The target was a DUF4351 domain-containing protein from Pseudomonadota, possibly a single domain of the full protein.

Target sequence: MMSQFAQDIRKTALQEGRQEGRQEGRQEGEVKGEAKMLLRQLSRRFHPLPDEITERVYGADPNIIESWVDRVLDAKSLDEVFSE

The binder was an antibody Fv with this starting sequence: VH: EVQLQESGPSLVKPSQTLSLTCSVTGDVGNPDMSSWIRKFPGNKLEYMGYISYEGTTGYHPSLKSRISITRDTSKNQHYLQLSSVTTEDTATYYCANKSPAYWGEGTLVTVSA VL: DIVLTQSPATLSVTPGDSVSLSCRASQSVYLLNHWYQQKSHESPRLLIKYTNERLSGIPSRFSGSGSGTDFTLSINSVETEDFGMYFCQQTHNLPKTFGGGTKLEIK

The site combined an acidic stretch (Asp51, Glu52, Glu55) with nearby Pro48, Pro50, Thr54 and Tyr58 through Asp61, plus Glu28 and Lys32 on another helical segment. Binder residues are marked HC (heavy chain) or LC (light chain) and numbered sequentially along each chain; unmarked residues are the target's. Every structure, and every gain, loss or tie, was computed rather than measured.

The first design combined HC p.Asp32Ser, HC p.Ser99Ala and LC p.Thr91Ser, and the model suggested better recognition. HC Asp32 had hydrogen-bonded to the backbone of Asp51 and Glu52, close to their negative charges; serine only grazed Asp51, plausibly easing repulsion. HC Ala99 traded a hydrogen bond to Glu55 for packing and a backbone hydrogen bond with Asp51, while LC Ser91 kept its Glu55 bond. No change could be credited alone, and all three entered the working design.

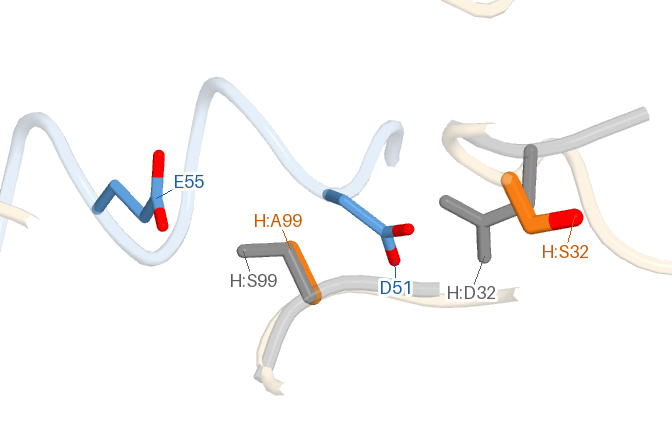
HC p.Asp32Ser and HC p.Ser99Ala near Asp51 and Glu55, with old side chains gray, new ones orange and target residues blue. Only one of the repeated predictions is pictured each time, with dashes for its possible hydrogen bonds; the text follows the consensus of the predictions, so the two can differ.

With HC p.Pro31Lys, HC p.Ala99Arg and LC p.His92Lys, predicted binding was on par with the working design, which stayed. HC Arg99 formed a salt bridge with Glu55, but LC Lys96 lost its own, perhaps an even exchange. HC Lys31 kept the proline's packing on Pro48 but not Pro50, and LC Lys92, like the histidine, only brushed Gly59.

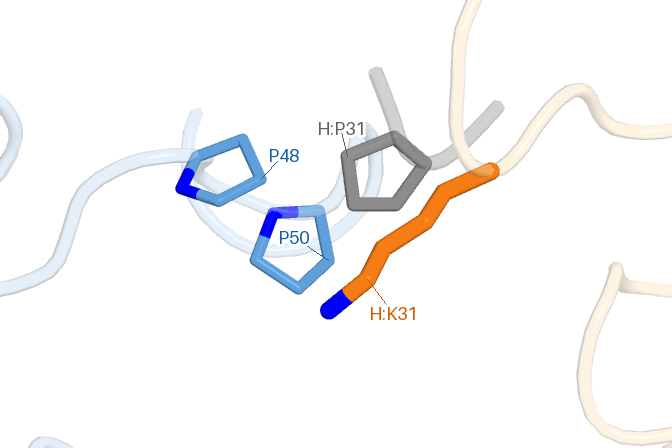
HC p.Pro31Lys beside Pro48 and Pro50.

Next came HC p.Ser32Asn, LC p.Tyr30Lys and LC p.Tyr50Phe, and predicted affinity worsened. LC Tyr30 had covered Gly59, Ala60 and Asp61, and LC Tyr50 had lain against Thr54, Glu55 and Tyr58. Losing the former ring or the latter's hydroxyl may have mattered, but no reliable pose emerged.

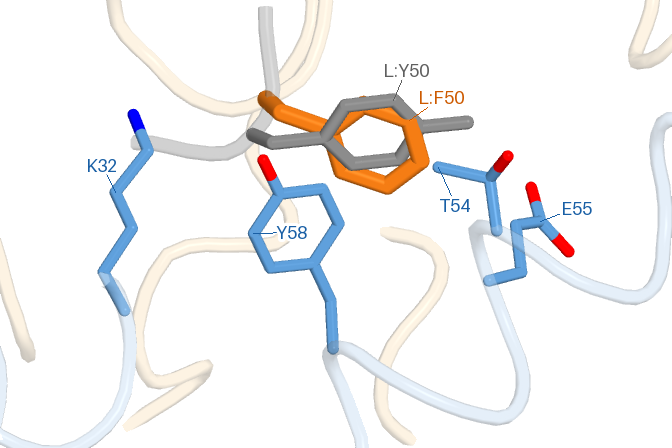
LC p.Tyr50Phe with Lys32, Thr54, Glu55 and Tyr58.

LC p.Leu32Val, in CDR-L1, appeared to boost predicted binding and was carried forward. Leucine had touched Glu55, Tyr58 and Gly59; valine packed only on Tyr58, and LC His92 now settled against Gly59. The shorter hydrophobic side chain probably let the neighboring loops seat better.

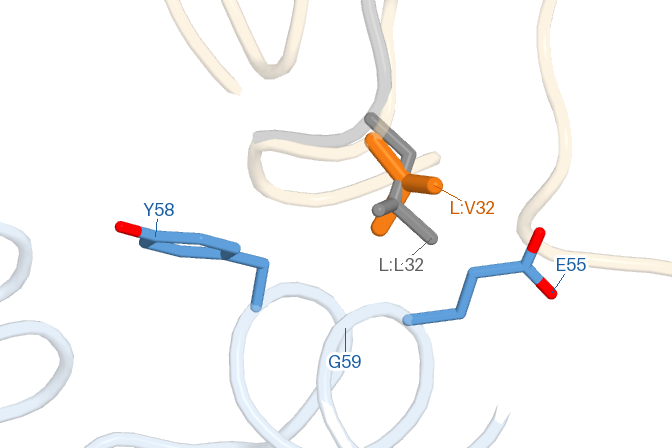
LC p.Leu32Val beside Glu55, Tyr58 and Gly59.

The model suggested that HC p.Lys98Trp with LC p.Tyr50Asp greatly hindered recognition. It could not place the complex with confidence. HC Lys98 had only skimmed Asp51, whereas LC Tyr50 had packed extensively, so I suspected the aspartate, which removed a ring and put negative charge near Glu55.

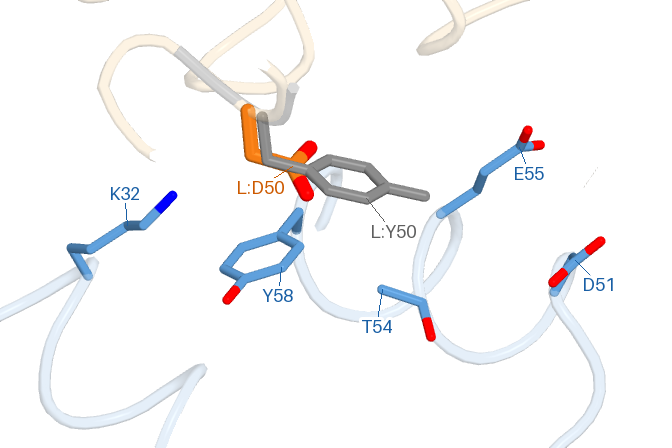
LC p.Tyr50Asp overlaid on the earlier pose, with Lys32, Asp51, Thr54, Glu55 and Tyr58.

The design carrying HC p.Pro31Trp, HC p.Met33Arg and LC p.Ser91Lys scored far below the working design in predicted binding. The original residues had met Pro48, the Asp51–Glu52 pair and, lightly, Glu55, respectively. No dependable pose remained; added bulk may have outweighed any attraction to the acids.

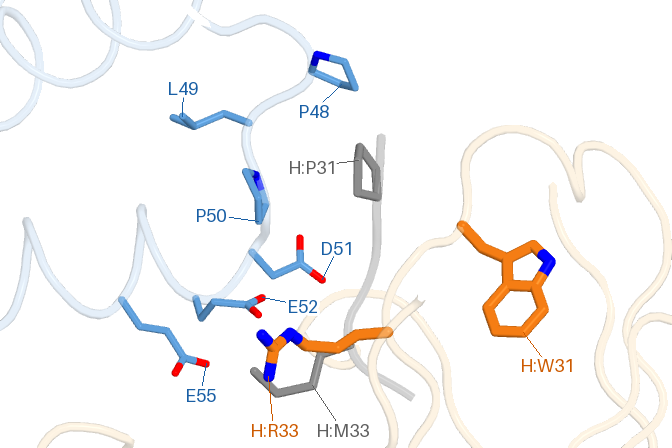
HC p.Met33Arg and HC p.Pro31Trp overlaid on the earlier pose, with Pro48 through Glu52 and Glu55.

For HC p.Asn30Ser, HC p.Ser52Thr and LC p.Tyr50Leu, predicted affinity fell sharply. HC Ser30 lost a faint contact with His47 and Pro48, while HC Thr52 gained packing on Glu52. LC Leu50 held only Tyr58, giving up the tyrosine's other packing and its hydrogen bonds to Lys32 and Glu55. LC Leu31 also lost its backbone bond to Tyr58, so the light chain seemed the likelier source of the decline.

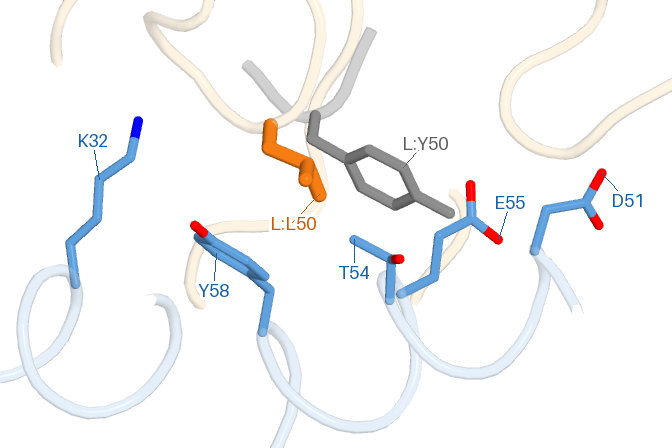
LC p.Tyr50Leu with Lys32, Asp51, Thr54, Glu55 and Tyr58.

Together, HC p.Asn30His, HC p.Ser32Val and LC p.Leu31Glu appeared to compromise modelled binding severely. Both HC positions had been marginal contacts, but LC Leu31 had packed against Lys32 and Tyr58. Glutamate might have suited that hydrophobic role poorly, though without a trustworthy pose this remained a guess.

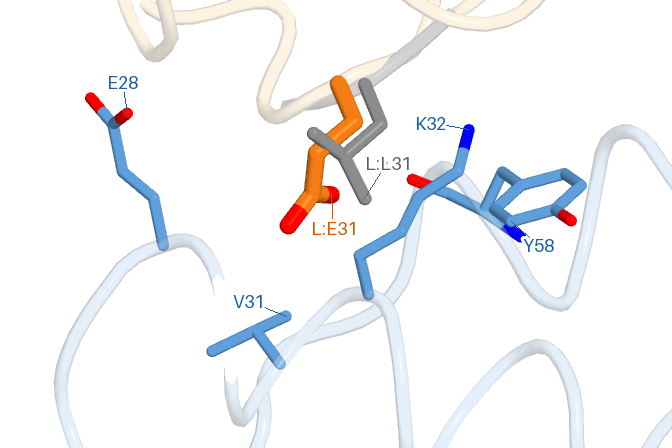
LC p.Leu31Glu overlaid on the earlier pose, with Glu28, Val31, Lys32 and Tyr58.

Tried alone, HC p.Ala99Arg was predicted to hinder recognition greatly. This CDR-H3 alanine had sat at the edge of Asp51, and the arginine yielded no convincing pose. Its earlier Glu55 salt bridge had arisen in a different background, so any accommodation of arginine seemed to depend on context.

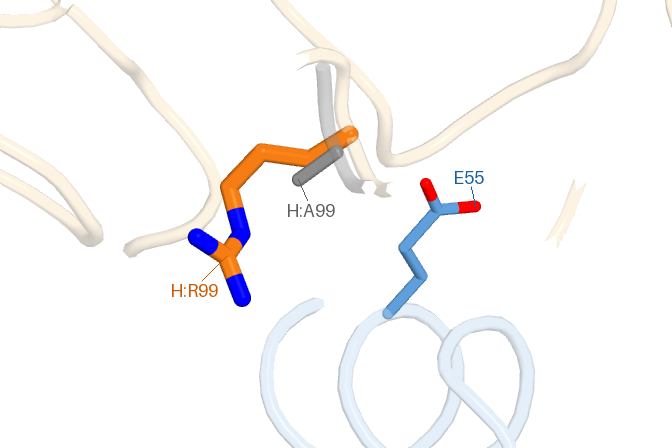
HC p.Ala99Arg overlaid on the earlier pose, near Glu55.

Pairing HC p.Ala99Arg with LC p.His92Lys gave much poorer predicted binding than the working design. HC Arg99 merely grazed Asp51, and LC Lys92 packed on Gly59 as histidine had. Hydrogen bonds from the HC Met33 backbone to Asp51 and from LC Ser67 to Glu28 disappeared, suggesting a shifted fit.

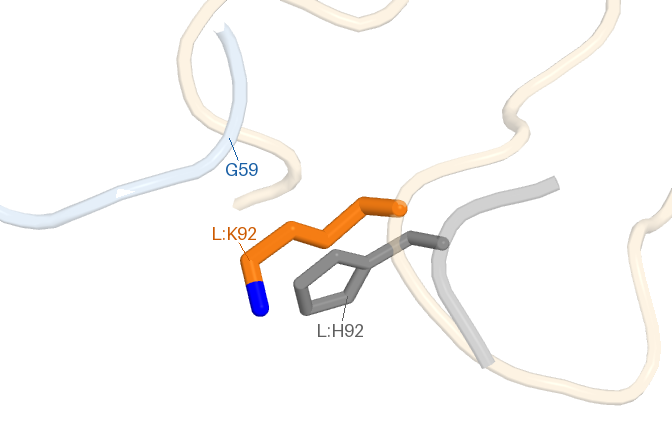
LC p.His92Lys beside Gly59.

With HC p.Pro100Leu, predicted affinity dropped steeply. The proline had made no persistent target contact and the variant had no reliable pose, so contacts did not explain this. Proline restricts the backbone and may have held CDR-H3 in shape.

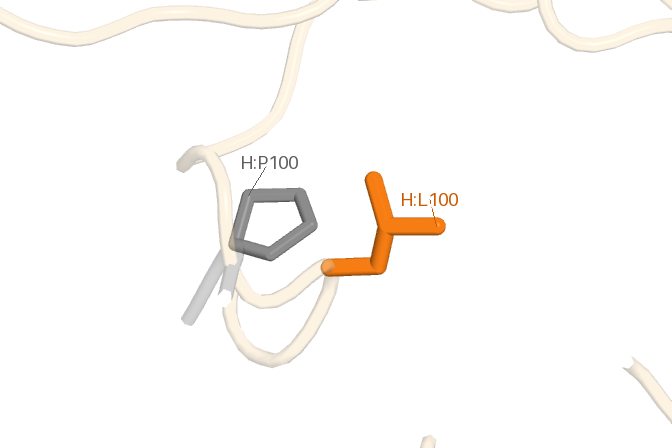
HC p.Pro100Leu, with no target residue close enough to be drawn.

HC p.Ser52Lys, in CDR-H2, appeared to weaken predicted binding. Serine had scarcely reached Glu52, whereas lysine packed against it and formed a salt bridge. The contacts did not account for the loss, though desolvating and ordering a lysine can cost more than its salt bridge returns.

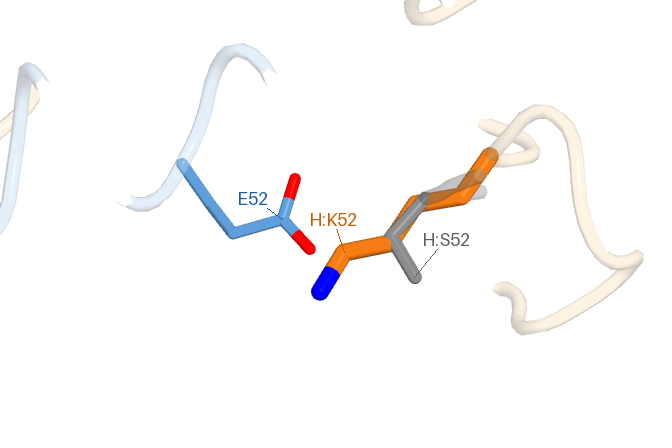
HC p.Ser52Lys beside Glu52.

The model suggested that HC p.Ser32Lys, LC p.Tyr50Pro and LC p.Asn52Asp together badly impaired recognition, and it found no credible pose. Proline removed the LC Tyr50 ring and could have distorted CDR-L2. LC Asn52 had hydrogen-bonded to Lys32 and HC Ser32 had brushed Asp51; offering each partner an opposite charge did not rescue the combination.

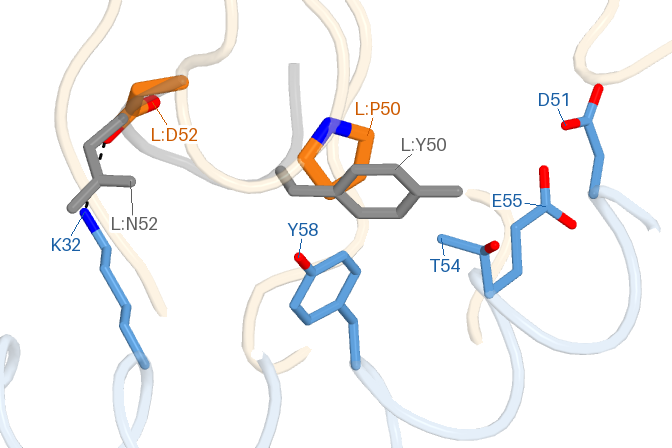
LC p.Tyr50Pro and LC p.Asn52Asp with Lys32, Asp51, Thr54, Glu55 and Tyr58.

The LC p.Val32Gln design performed far worse than the working design in the prediction. Valine had rested on Tyr58, and glutamine could not be placed confidently. Alongside the leucine result, this implied a preference for a compact, nonpolar side chain.

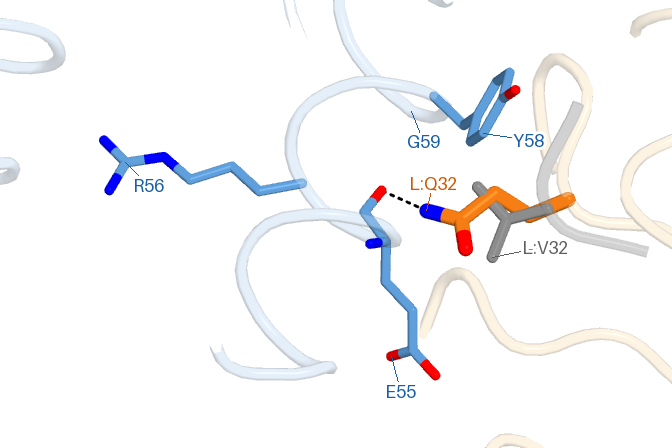
LC p.Val32Gln near Glu55, Arg56, Tyr58 and Gly59.

After LC p.Leu31Phe, predicted affinity was much lower. Leucine had packed on Lys32 and Tyr58 while bonding backbone to backbone with Tyr58. The variant's pose was unresolved, but phenylalanine is also hydrophobic, so shape probably mattered here too.

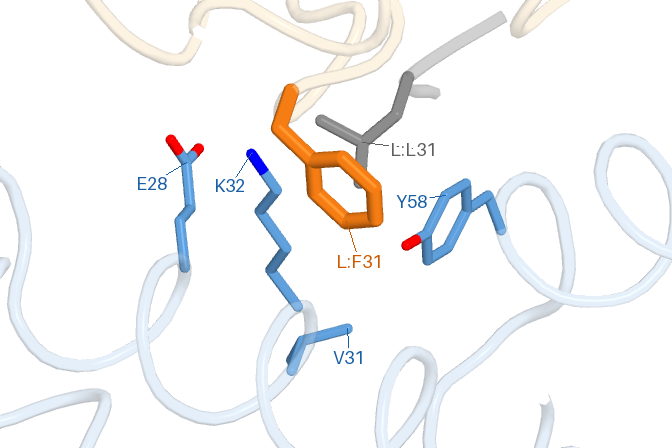
LC p.Leu31Phe near Glu28, Val31, Lys32 and Tyr58.

Combining HC p.Ser32Gly, HC p.Lys98Gly and LC p.Tyr50Asn appeared to compromise computed binding heavily. The glycines stayed marginal to Asp51, like their predecessors, but HC Met33 lost its backbone bond there. LC Asn50 retained only the Tyr58 packing, and a new hydrogen bond from LC His34 to Glu55 apparently did not compensate.

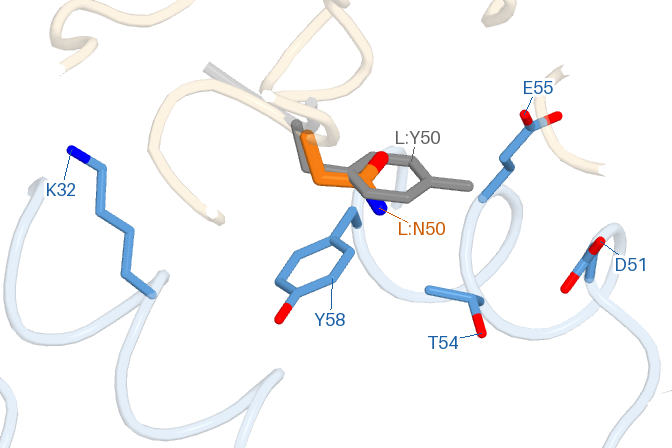
LC p.Tyr50Asn with Lys32, Asp51, Thr54, Glu55 and Tyr58.

The model suggested that HC p.Gly29Asp with LC p.His92Arg enhanced recognition, and both joined the working design. LC Arg92, in CDR-L3, kept the packing on Gly59 and added a hydrogen bond to its backbone, which neither histidine nor lysine had made. That was the visible gain, although HC Asp29, which like the glycine had no stable target contact, could have contributed indirectly.

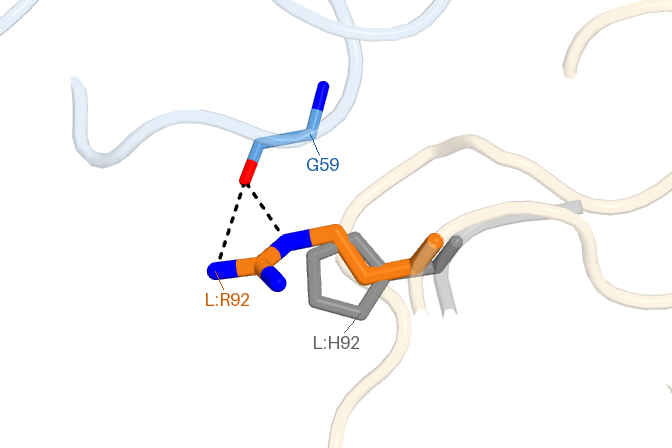
LC p.His92Arg beside Gly59.

In this background, HC p.Ala99Arg fell far short of the working design in predicted binding. Alanine had packed on Asp51 and bonded to it through the backbone; arginine only skimmed Asp51 and Glu55. HC Met33 lost its Asp51 bond too, as though the long side chain kept the heavy chain from seating.

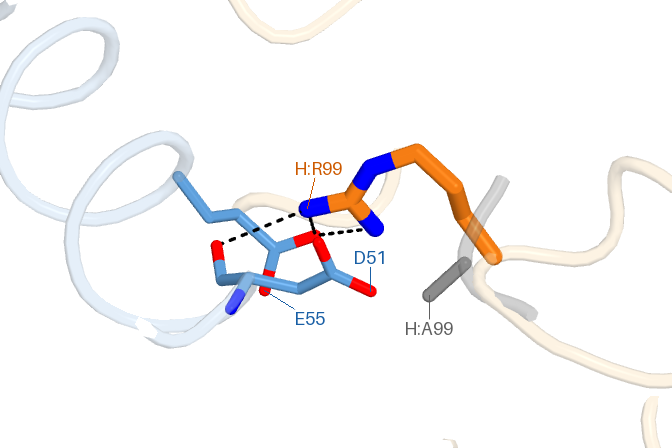
HC p.Ala99Arg near Asp51 and Glu55, with the old binder overlaid on the new pose.

The best design therefore carried HC p.Gly29Asp, p.Asp32Ser and p.Ser99Ala with LC p.Leu32Val, p.Thr91Ser and p.His92Arg. Its predicted binding was far better than the starting design's, with moderate confidence in the modelled interface.

Final sequence: VH: EVQLQESGPSLVKPSQTLSLTCSVTGDVDNPSMSSWIRKFPGNKLEYMGYISYEGTTGYHPSLKSRISITRDTSKNQHYLQLSSVTTEDTATYYCANKAPAYWGEGTLVTVSA VL: DIVLTQSPATLSVTPGDSVSLSCRASQSVYLVNHWYQQKSHESPRLLIKYTNERLSGIPSRFSGSGSGTDFTLSINSVETEDFGMYFCQQSRNLPKTFGGGTKLEIK

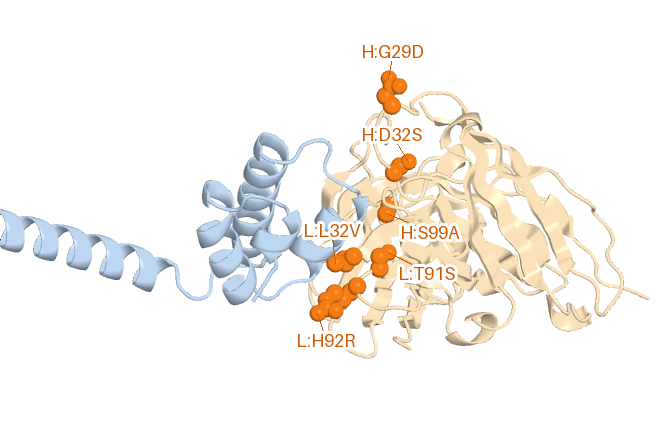
The final complex, with the target pale blue, the binder pale orange and side chains differing from the start as orange spheres.

Overall, the predictions favored a light chain fitted closely around Tyr58: leucine at LC 31, compact valine at LC 32, and tyrosine at LC 50 spanning Thr54, Glu55 and Tyr58. Every design replacing that tyrosine fared worse, though always with other changes present. LC Tyr30 and LC Arg92 covered the Gly59 region, LC Asn52 and LC Glu53 supplied polar partners for Lys32, and LC Lys96 paired with Glu55. On the heavy chain, the predictions favored small, neutral residues at HC 32 and HC 99, backbone bonds from HC Met33 and HC Ala99 to Asp51, and retention of HC Pro100. They argued against bulkier side chains at LC 31 and LC 32, and against adding positive charge merely because the site was acidic: lysine at HC 52 and arginine at HC 99 could each form a salt bridge, yet neither improved predicted binding.